# Side-chain swaps in a minibinder for gamma-glutamylcyclotransferase

The target is a gamma-glutamylcyclotransferase from Eubacteriales: MEEKYYFAYGSNMNLEQMKFRCPHAEVVGKAVLKDHQLTFRGSRTGHGVASVLPETGKEVHGLLWKITPLCERSLDFYEGYPHLYGKEEITVQTKTGEVANVEVYVMNEPYQSQPALPSTFYLEGILQGCRQNGLSEQEVRQAVKETKQEINNKEKSLKIRPKMQAGKTDPCR

The starting design is a 65-residue minibinder: MDDIIEQVLAMKSLDDQISALAYNLSYEGGDVDVYSKALGLTEEDAAEVAKRKEEFAEKYPDHPV

Predicted starting complex, target first:
């Protein structure tokens, strides 16, 4: 029944979409999640959707919301909680100080380990959210670039390694 | 109260109510006519809900975060 803080780093930064998802939600302001990296991971549709991973020295800039229990139920549905995304509590930095006990959605395994590129429409929705809130579009574009590099490095690693017997798998790695 | 109906009634204008209903039904499913009648919308407004539902489904085909 109590309101809570929620950190958005993807399409829920987009005020037009959030208006319909969570009409009672209120923007608190910009926030920073330290020691995390923005990335894009495979969903059940095959396109990449946003997630965050622990990564020392990196930051994720996003939007801090104050949400109601009704809003949280709506978000849980849209996020596919608890199967596609799980929930964690984190601390974020704002212009007025540190805010603890902030809810964040983080993609569950196996999807979190599956890099994938976002669709054009999904990416533009995130970029629009950045523009609406004075957040950097370049940070999001860099995350797309790094996700693409991760995909390419994985494919290059597989091509470079000498092949064992065809069809053989390594269950230990 | 149905969560979709509660969210729609939170909107301050008819135009926003139509969009909110369309948006929510594009993800959750449900009968546009049943929800429109529950909200007291006209047949013309219900047709607009159906139109916007298709537009939202095309614009946002991916699972959001």
């Amino acid at each position: 029944m109590e309101e809570k803080y929620y950190f958005a780093y993807g399409s829920n930064m987009n005020l037009e979409q959030m208006k319909f998802r969570c009409p009672h939600a209120e923007v608190v302001g910009k926030a920073v999640l330290k020691d995390h990296q923005l990335t894009f991971r495979g969903s059940r549709t095959g396109h990449g959707v946003a997630s965050v991973l622990p990564e020392t020295g990196k930051e994720v800039h996003g939007l801090l919301w104050k949400i109601t229990p009704l809003c949280e139920r709506s978000l849980d549905f849209y996020e596919g909680y608890p199967h596609l995304y799980g929930k964690e509590e984190i601390t974020v930095q704002t212009k007025t100080g540190e805010v603890a006990n902030v809810e964040v959605y983080v993609m569950n395994e196996p999807y979190q380990s599956q890099p994938a590129l976002p669709s054009t429409f999904y990416l533009e929705g995130i970029l629009q959210g950045c523009r609406q809130n004075g957040l950097s579009e370049q940070e999001v574009r860099q995350a797309v670039k790094e996700t693409k590099q991760e995909i390419n490095n994985k494919e290059k690693s597989l091509k470079i390694r000498p092949k064992m017997q065809a069809g053989k798998t390594d269950p230990c790695r | 109260m149905d969560d979709i109906i509660e969210q729609v009634l939170a909107m301050k204008s008819l135009d926003d109510q139509i969009s909110a209903l369309a948006y929510n039904l594009s993800y959750e499913g449900g009968d546009v006519d049943v929800y429109s009648k529950a909200l007291g919308l006209t047949e013309e407004d219900a047709a607009e809900v159906a139109k916007r539902k298709e537009e939202f489904a095309e614009k946002y085909p991916d699972h959001p975060v």

The site centers on two largely helical stretches of the target. One carries Q17, K19, F20, R21 and P23, and the other L70, R73, S74, F77 and Y78. The binder meets them with its first two helices and its C-terminal loop.

Every structure and every effect on binding here is a computer prediction, not a measurement. Each variant is built from the parent, the best design so far, and compared with it. Swaps are always in the binder.

## E6->Q and D16->S

E6, in helix 1, rests on target L70, while D16, in helix 2, forms a salt bridge with target K19. Should we keep or toss these swaps?

Toss them; predicted binding worsens, and the variant finds no reliable pose. Serine cannot form the salt bridge, a plausible cost, but either swap could be responsible.

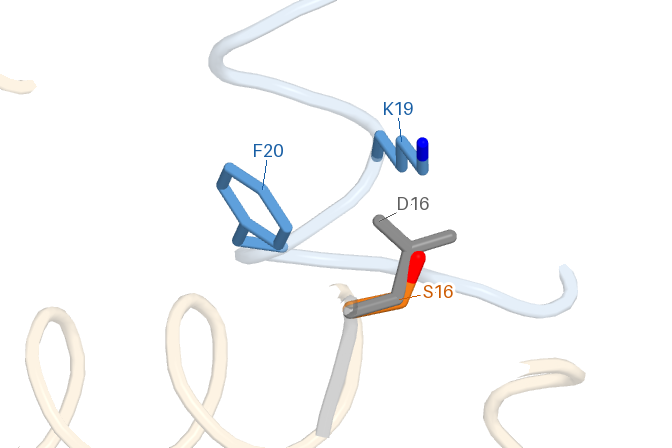
D16->S near target K19 and F20, with the variant overlaid on the parent's pose, the old side chain gray, the new one orange and target residues blue. Only one of the repeated predictions is pictured each time, with dashes for its possible hydrogen bonds; the description keeps to bonds found in a majority of the models.

## M11->H

M11, in the loop after helix 1, lies against target K19, F20 and P23. Does histidine make a stronger or weaker binder?

Neither: it is predicted to be about on par with the parent. H11 touches the same residues, so the ring seems an adequate substitute. The parent retains M11.

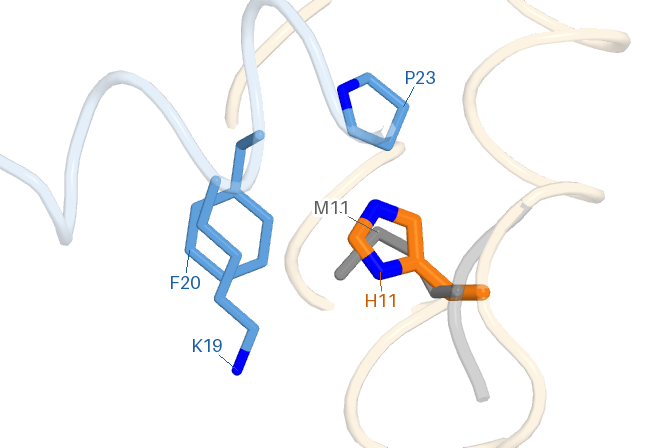
M11->H beside target K19, F20 and P23.

## D3->L, E28->F and P64->Q

D3, in helix 1, touches target L70 and pairs with R73. E28, in helix 2, leans on target F77, and P64, in the tail, on target R21 and Y78. Is this variant a tighter or looser binder?

Much tighter, by prediction, and it becomes the parent. L3 lies against target R73 and F77, F28 against F77 and Y78, and Q64 against V49. Binder E6 takes over the salt bridge to target R73, Y23 gains a hydrogen bond to target Q17, and F56 reaches target F20. Covering an aromatic patch with nonpolar side chains probably helps, though no swap is tested alone.

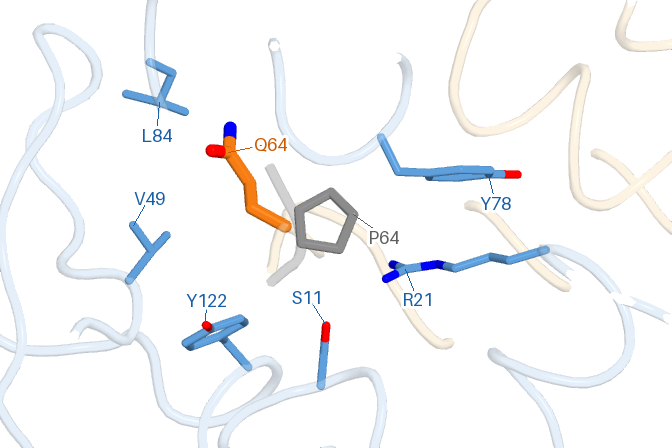
P64->Q among target S11, R21, V49, Y78, L84 and Y122.

## A10->F and F28->M

A10, in helix 1, touches target P23 and H24, and F28 spans target F77 and Y78. For binding, is this pair a keep or a toss?

A toss, since modelled binding declines. F10 finds no new partners for its bulk, and M28 holds only target F77. Losing the ring against Y78 may matter, but the two effects cannot be separated.

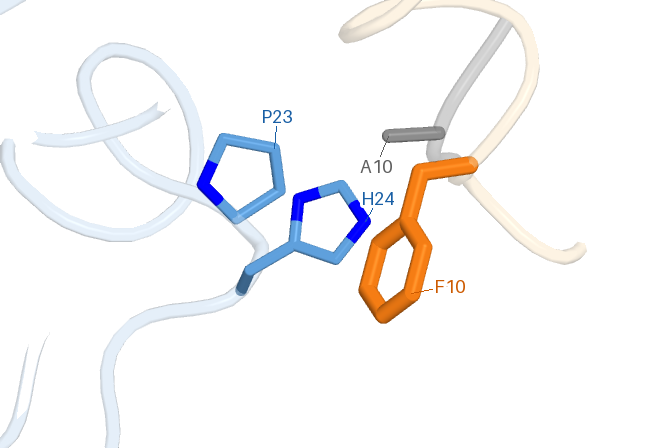
A10->F beside target P23 and H24.

## Y23->D and F28->W

Y23, in helix 2, hydrogen-bonds to target Q17 and R21 and also lies against F20 and Y78. F28 covers target F77 and Y78. Is the variant stronger or weaker than its parent?

It is predicted to be far weaker, with no dependable pose, and is dropped. Aspartate probably cannot match tyrosine's reach and flat surface, while tryptophan may be too large.

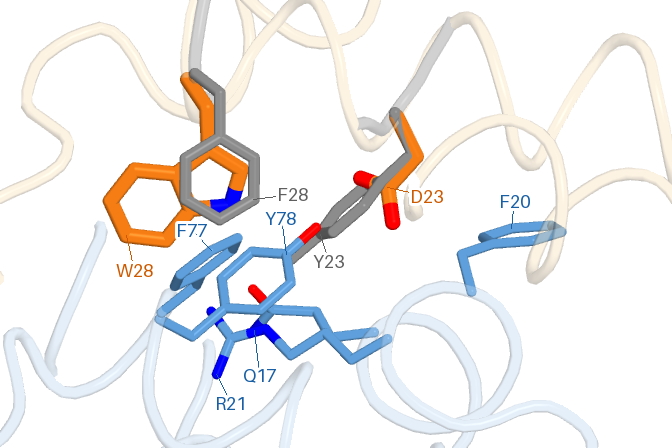
Y23->D and F28->W overlaid on the parent's pose, with target Q17, F20, R21, F77 and Y78.

## M11->H alongside L3, F28 and Q64

In the current parent, M11 still contacts target K19, F20 and P23. Does histidine now give tighter or looser binding?

Tighter, the model says, so this is the new parent. H11 keeps the same partners, the backbone of binder A10 gains a hydrogen bond to target H24, and binder V65 loses some contacts. The cause is unclear, but a swap's value can apparently depend on its background.

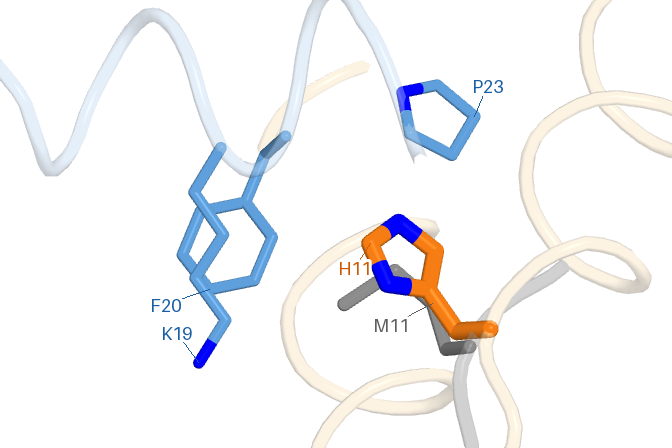
M11->H with target K19, F20 and P23.

## A20->P

A20, within helix 2, only grazes target F20. Is proline worth keeping?

No; predicted binding falls sharply. P20 does press on target F20, but binder H11 loses that residue and D16 loses its salt bridge to target K19. Proline has no backbone NH to donate, so it likely distorts the helix.

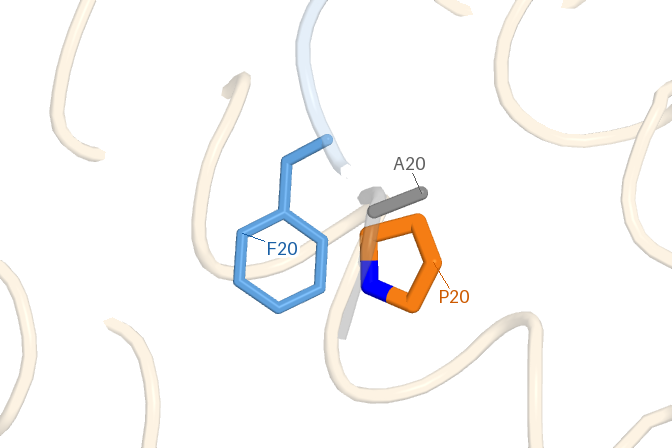
A20->P next to target F20.

## Y23->T and D62->W

Y23 bridges target Q17, F20, R21 and Y78. D62, in the tail, hydrogen-bonds to target S119 and the backbone of Y122. Do these swaps strengthen or weaken binding?

They weaken it greatly in the prediction, leaving no convincing pose, and both are discarded. Threonine, like aspartate, is probably too short to replace Y23, though bulky W62 may share the blame.

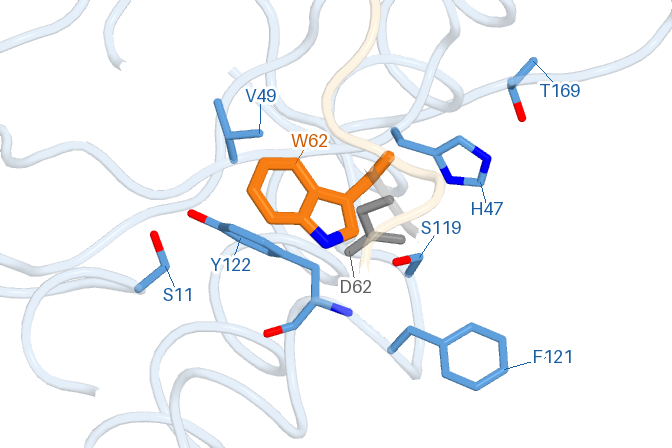
D62->W among target S11, H47, V49, S119, F121, Y122 and T169.

## Y27->L and Y60->H

Y27, in helix 2, rests on target Y78 and hydrogen-bonds to its backbone. Y60, in the tail, touches target E16 and Q17, hydrogen-bonding to E16. Is the variant tighter or looser?

Far looser, as computed, and without a trustworthy pose, so the parent stands. Each swap removes a tyrosine hydroxyl and shortens the side chain, and either loss could explain the result.

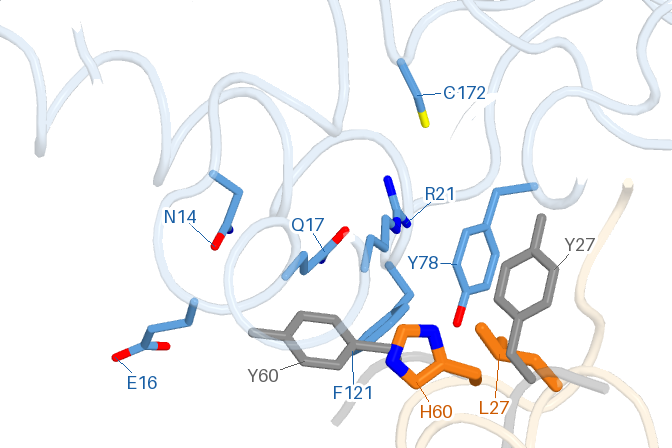
Y27->L and Y60->H with target N14, E16, Q17, R21, Y78, F121 and C172.

## Q7->Y

Q7, in helix 1, sits against target S74 and hydrogen-bonds to it. Would you keep or toss a tyrosine here?

Toss it; binding is expected to be much worse. Y7 touches target F20 through P23 as well as S74, and hydrogen-bonds to the backbone of F20, R21 and C22. Meanwhile, binder H11 loses target K19. The ring may crowd this spot, and extra contacts need not mean a better fit.

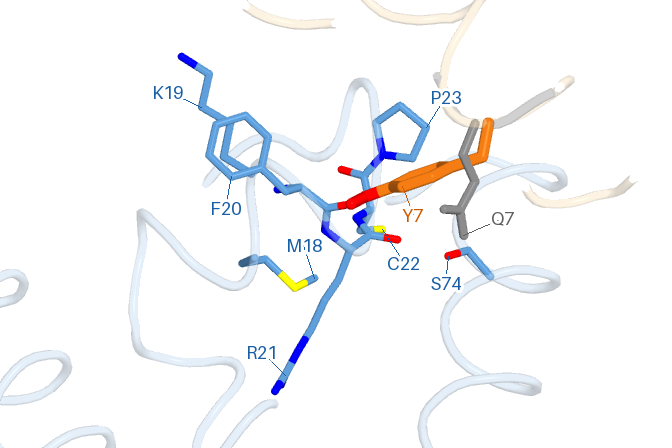
Q7->Y among target M18, K19, F20, R21, C22, P23 and S74.

## Q7->I and D33->E

Q7 has its hydrogen bond to target S74, while D33, in helix 3, has no consistent contact with the target. Is this variant the stronger or the weaker binder?

The stronger, by prediction, and both swaps pass into the parent. I7 gives up the hydrogen bond and nestles against target P23 and S74, while E33 stays off the interface. A compact nonpolar side chain plausibly suits this spot, although an indirect effect of E33 remains possible.

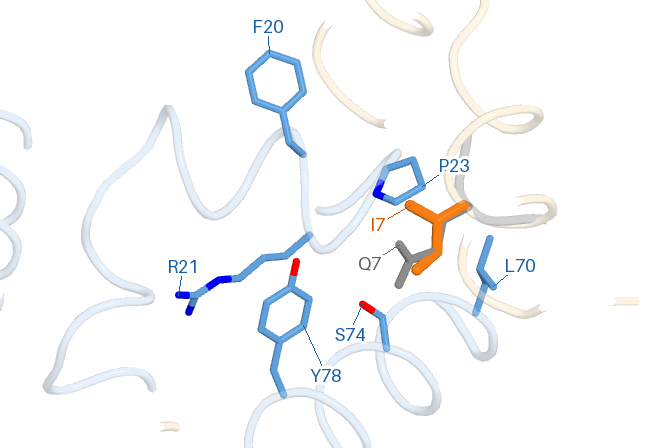
Q7->I among target F20, R21, P23, L70, S74 and Y78.

## I7->M, N24->L and K59->S

I7 contacts target P23 and S74. N24, in helix 2, hydrogen-bonds to target Y78 and the backbone of F20. K59, in helix 4, pairs with target E16. Do the swaps tighten or loosen binding?

They loosen modelled binding considerably and are rejected. M7 reaches further, adding target R21 and L70, but L24 only brushes target F20 and Y78, and S59 scarcely meets target F121. Binder Y60 also loses its hydrogen bond to target E16. The missing polar links are the likeliest cost.

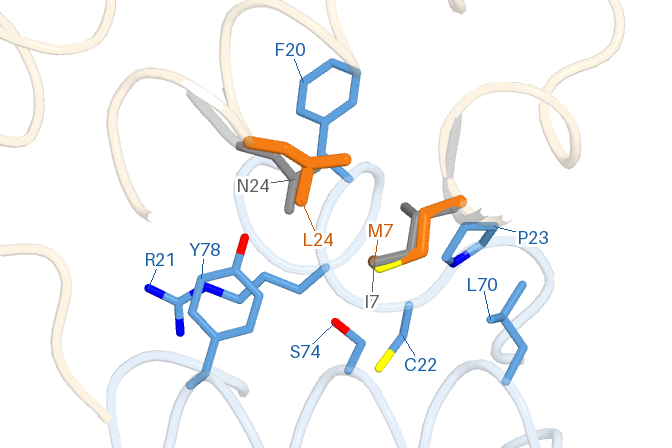
I7->M and N24->L with target F20, R21, C22, P23, L70, S74 and Y78.

## L3->I and D16->P

L3 lies on target R73 and F77, and D16 pairs with target K19. Do we keep these or toss them?

We toss them, as predicted binding drops steeply. The binder shifts, with I3 retaining its partners and adding target S74, and P16 making no lasting contact. Binder H11 slips off target F20, and Y23 stops resting on target R21. Both variants lacking D16 fare poorly, which hints that its salt bridge matters, though neither isolates it.

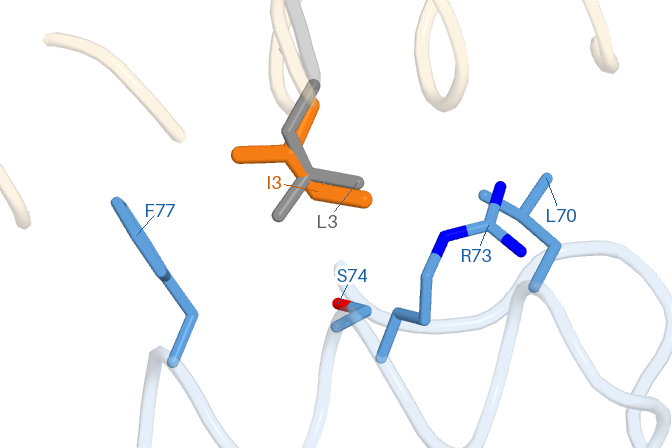
L3->I beside target L70, R73, S74 and F77.

## S19->F and A20->K

In helix 2, S19 sits against target F20, and A20 just reaches it. Is the variant stronger or weaker?

Much weaker in the model, which cannot place it with confidence, so the parent is unchanged. There may simply be no room for large side chains so close to the target's ring.

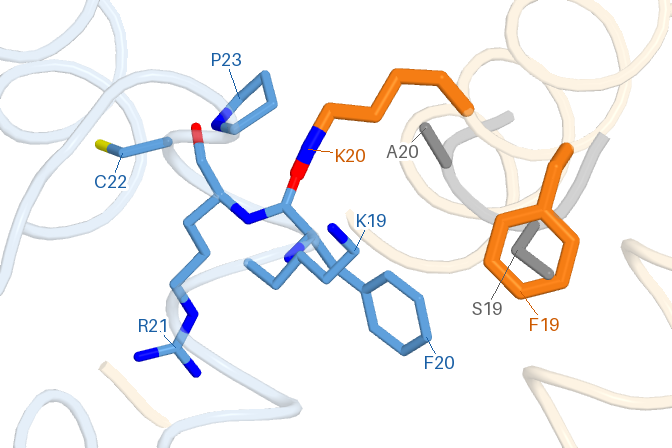
S19->F and A20->K with target K19, F20, R21, C22 and P23.

## Y27->K, K37->R and V65->H

Y27 rests on target Y78. Neither K37, in helix 3, nor the terminal V65 has a stable target contact in this parent. Is the variant tighter or looser?

It is computed to be far looser and is set aside. The pose moves, K27 and H65 make no consistent contact, and R37 skims target F20, R21 and P23. As in the leucine variant, losing the Y27 ring is a reasonable suspect.

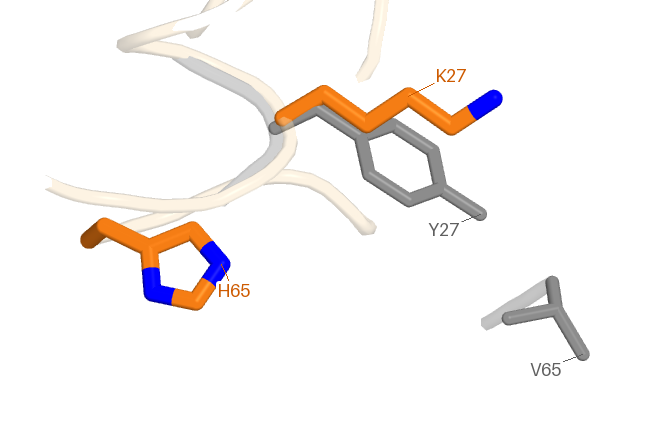
V65->H and Y27->K, with the parent overlaid on the variant's pose and no target residue near enough to draw.

## V65->H

V65 has no regular partner on the target. On its own, is this swap a keep or a toss?

A toss; predicted binding worsens. H65 finds no partner either, so the contacts do not explain the loss. The drop is smaller than in the preceding variant, suggesting that Y27->K or K37->R added harm there.

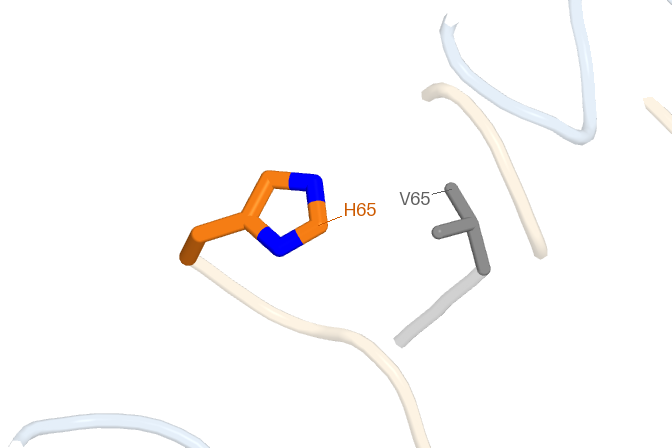
V65->H, with the parent overlaid on the variant's pose and no target residue within drawing range.

## F56->M, D62->N and V65->A

F56, in helix 4, lies against target F20. D62 now only brushes target Y122, and V65 has no settled contact. Is this a stronger or weaker binder?

A far weaker one, by prediction, and it is not carried forward. M56 still meets target F20, while N62 has no firm contact. A65 settles against target Y9, A50 and Y85 and makes backbone hydrogen bonds to G10, S11 and E79. However, the pose shifts and binder H11 leaves target F20, so the tail's gains may come at the main site's expense.

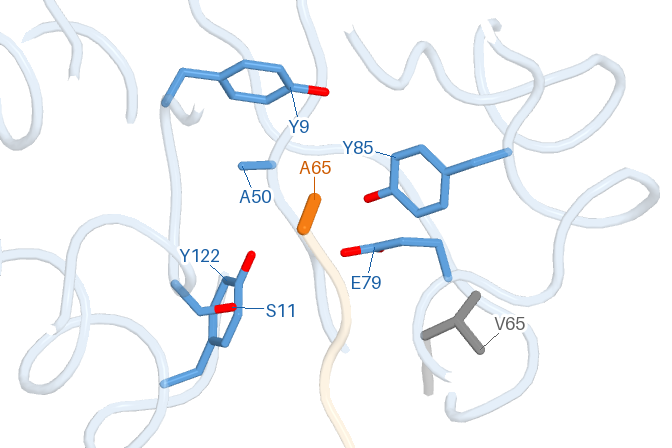
V65->A with target Y9, S11, A50, E79, Y85 and Y122, the parent overlaid on the variant's pose.

## Y23->H and Y60->H

Y23 hydrogen-bonds to target Q17 and R21 and lies against F20 and Y78. Y60 hydrogen-bonds to target E16 and touches Q17. Do histidines bind more tightly or more loosely?

Much more loosely, the prediction says, so the tyrosines stay. H23 retains target F20, Y78 and the hydrogen bond to R21, but loses Q17. H60 hardly reaches target Q17, and binder K59 loses its salt bridge to target E16. Histidine seems too short to sustain this network.

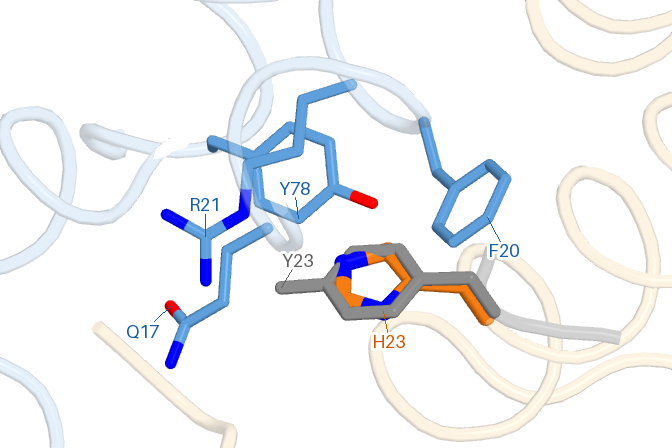
Y23->H with target Q17, F20, R21 and Y78.

## What this target wants

The best design carries D3->L, Q7->I, M11->H, E28->F, D33->E and P64->Q. It has a confidently modelled interface and is predicted to bind far better than the start.

Its sequence is: MDLIIEIVLAHKSLDDQISALAYNLSYFGGDVEVYSKALGLTEEDAAEVAKRKEEFAEKYPDHQV

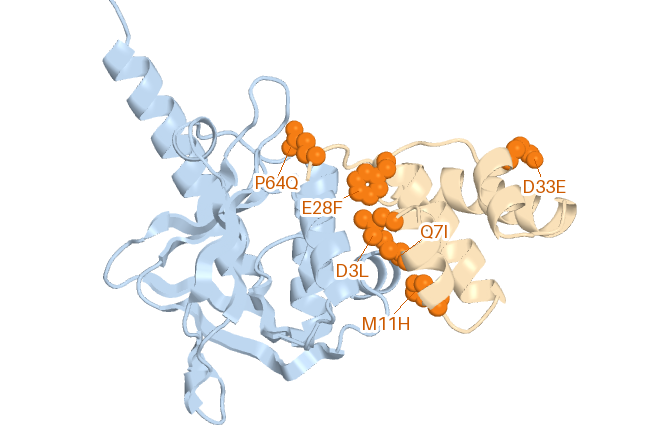
The final complex, with the target pale blue, the binder pale orange and side chains that differ from the start as orange spheres.

The predictions favor nonpolar cover for the target's rings: binder L3 and F28 on target F77, Y27 and F28 on Y78, and a compact I7 by P23. Around target F20, they favor binder H11 and F56, with small residues at 19 and 20. Binder Y23 appears central, touching target Q17, F20, R21 and Y78, and every variant replacing it ranks far lower.

The favored design also keeps its polar anchors. Binder E6 and D16 pair with target R73 and K19, binder K59 and Y60 hold target E16, and binder N24 links target F20 and Y78. Many of these preferences are inferred from combined swaps.

The predictions argue against proline in helix 2, tyrosine at 7, histidine at 65, shorter replacements for the interface tyrosines, and new contacts gained by disturbing those around target K19 and F20.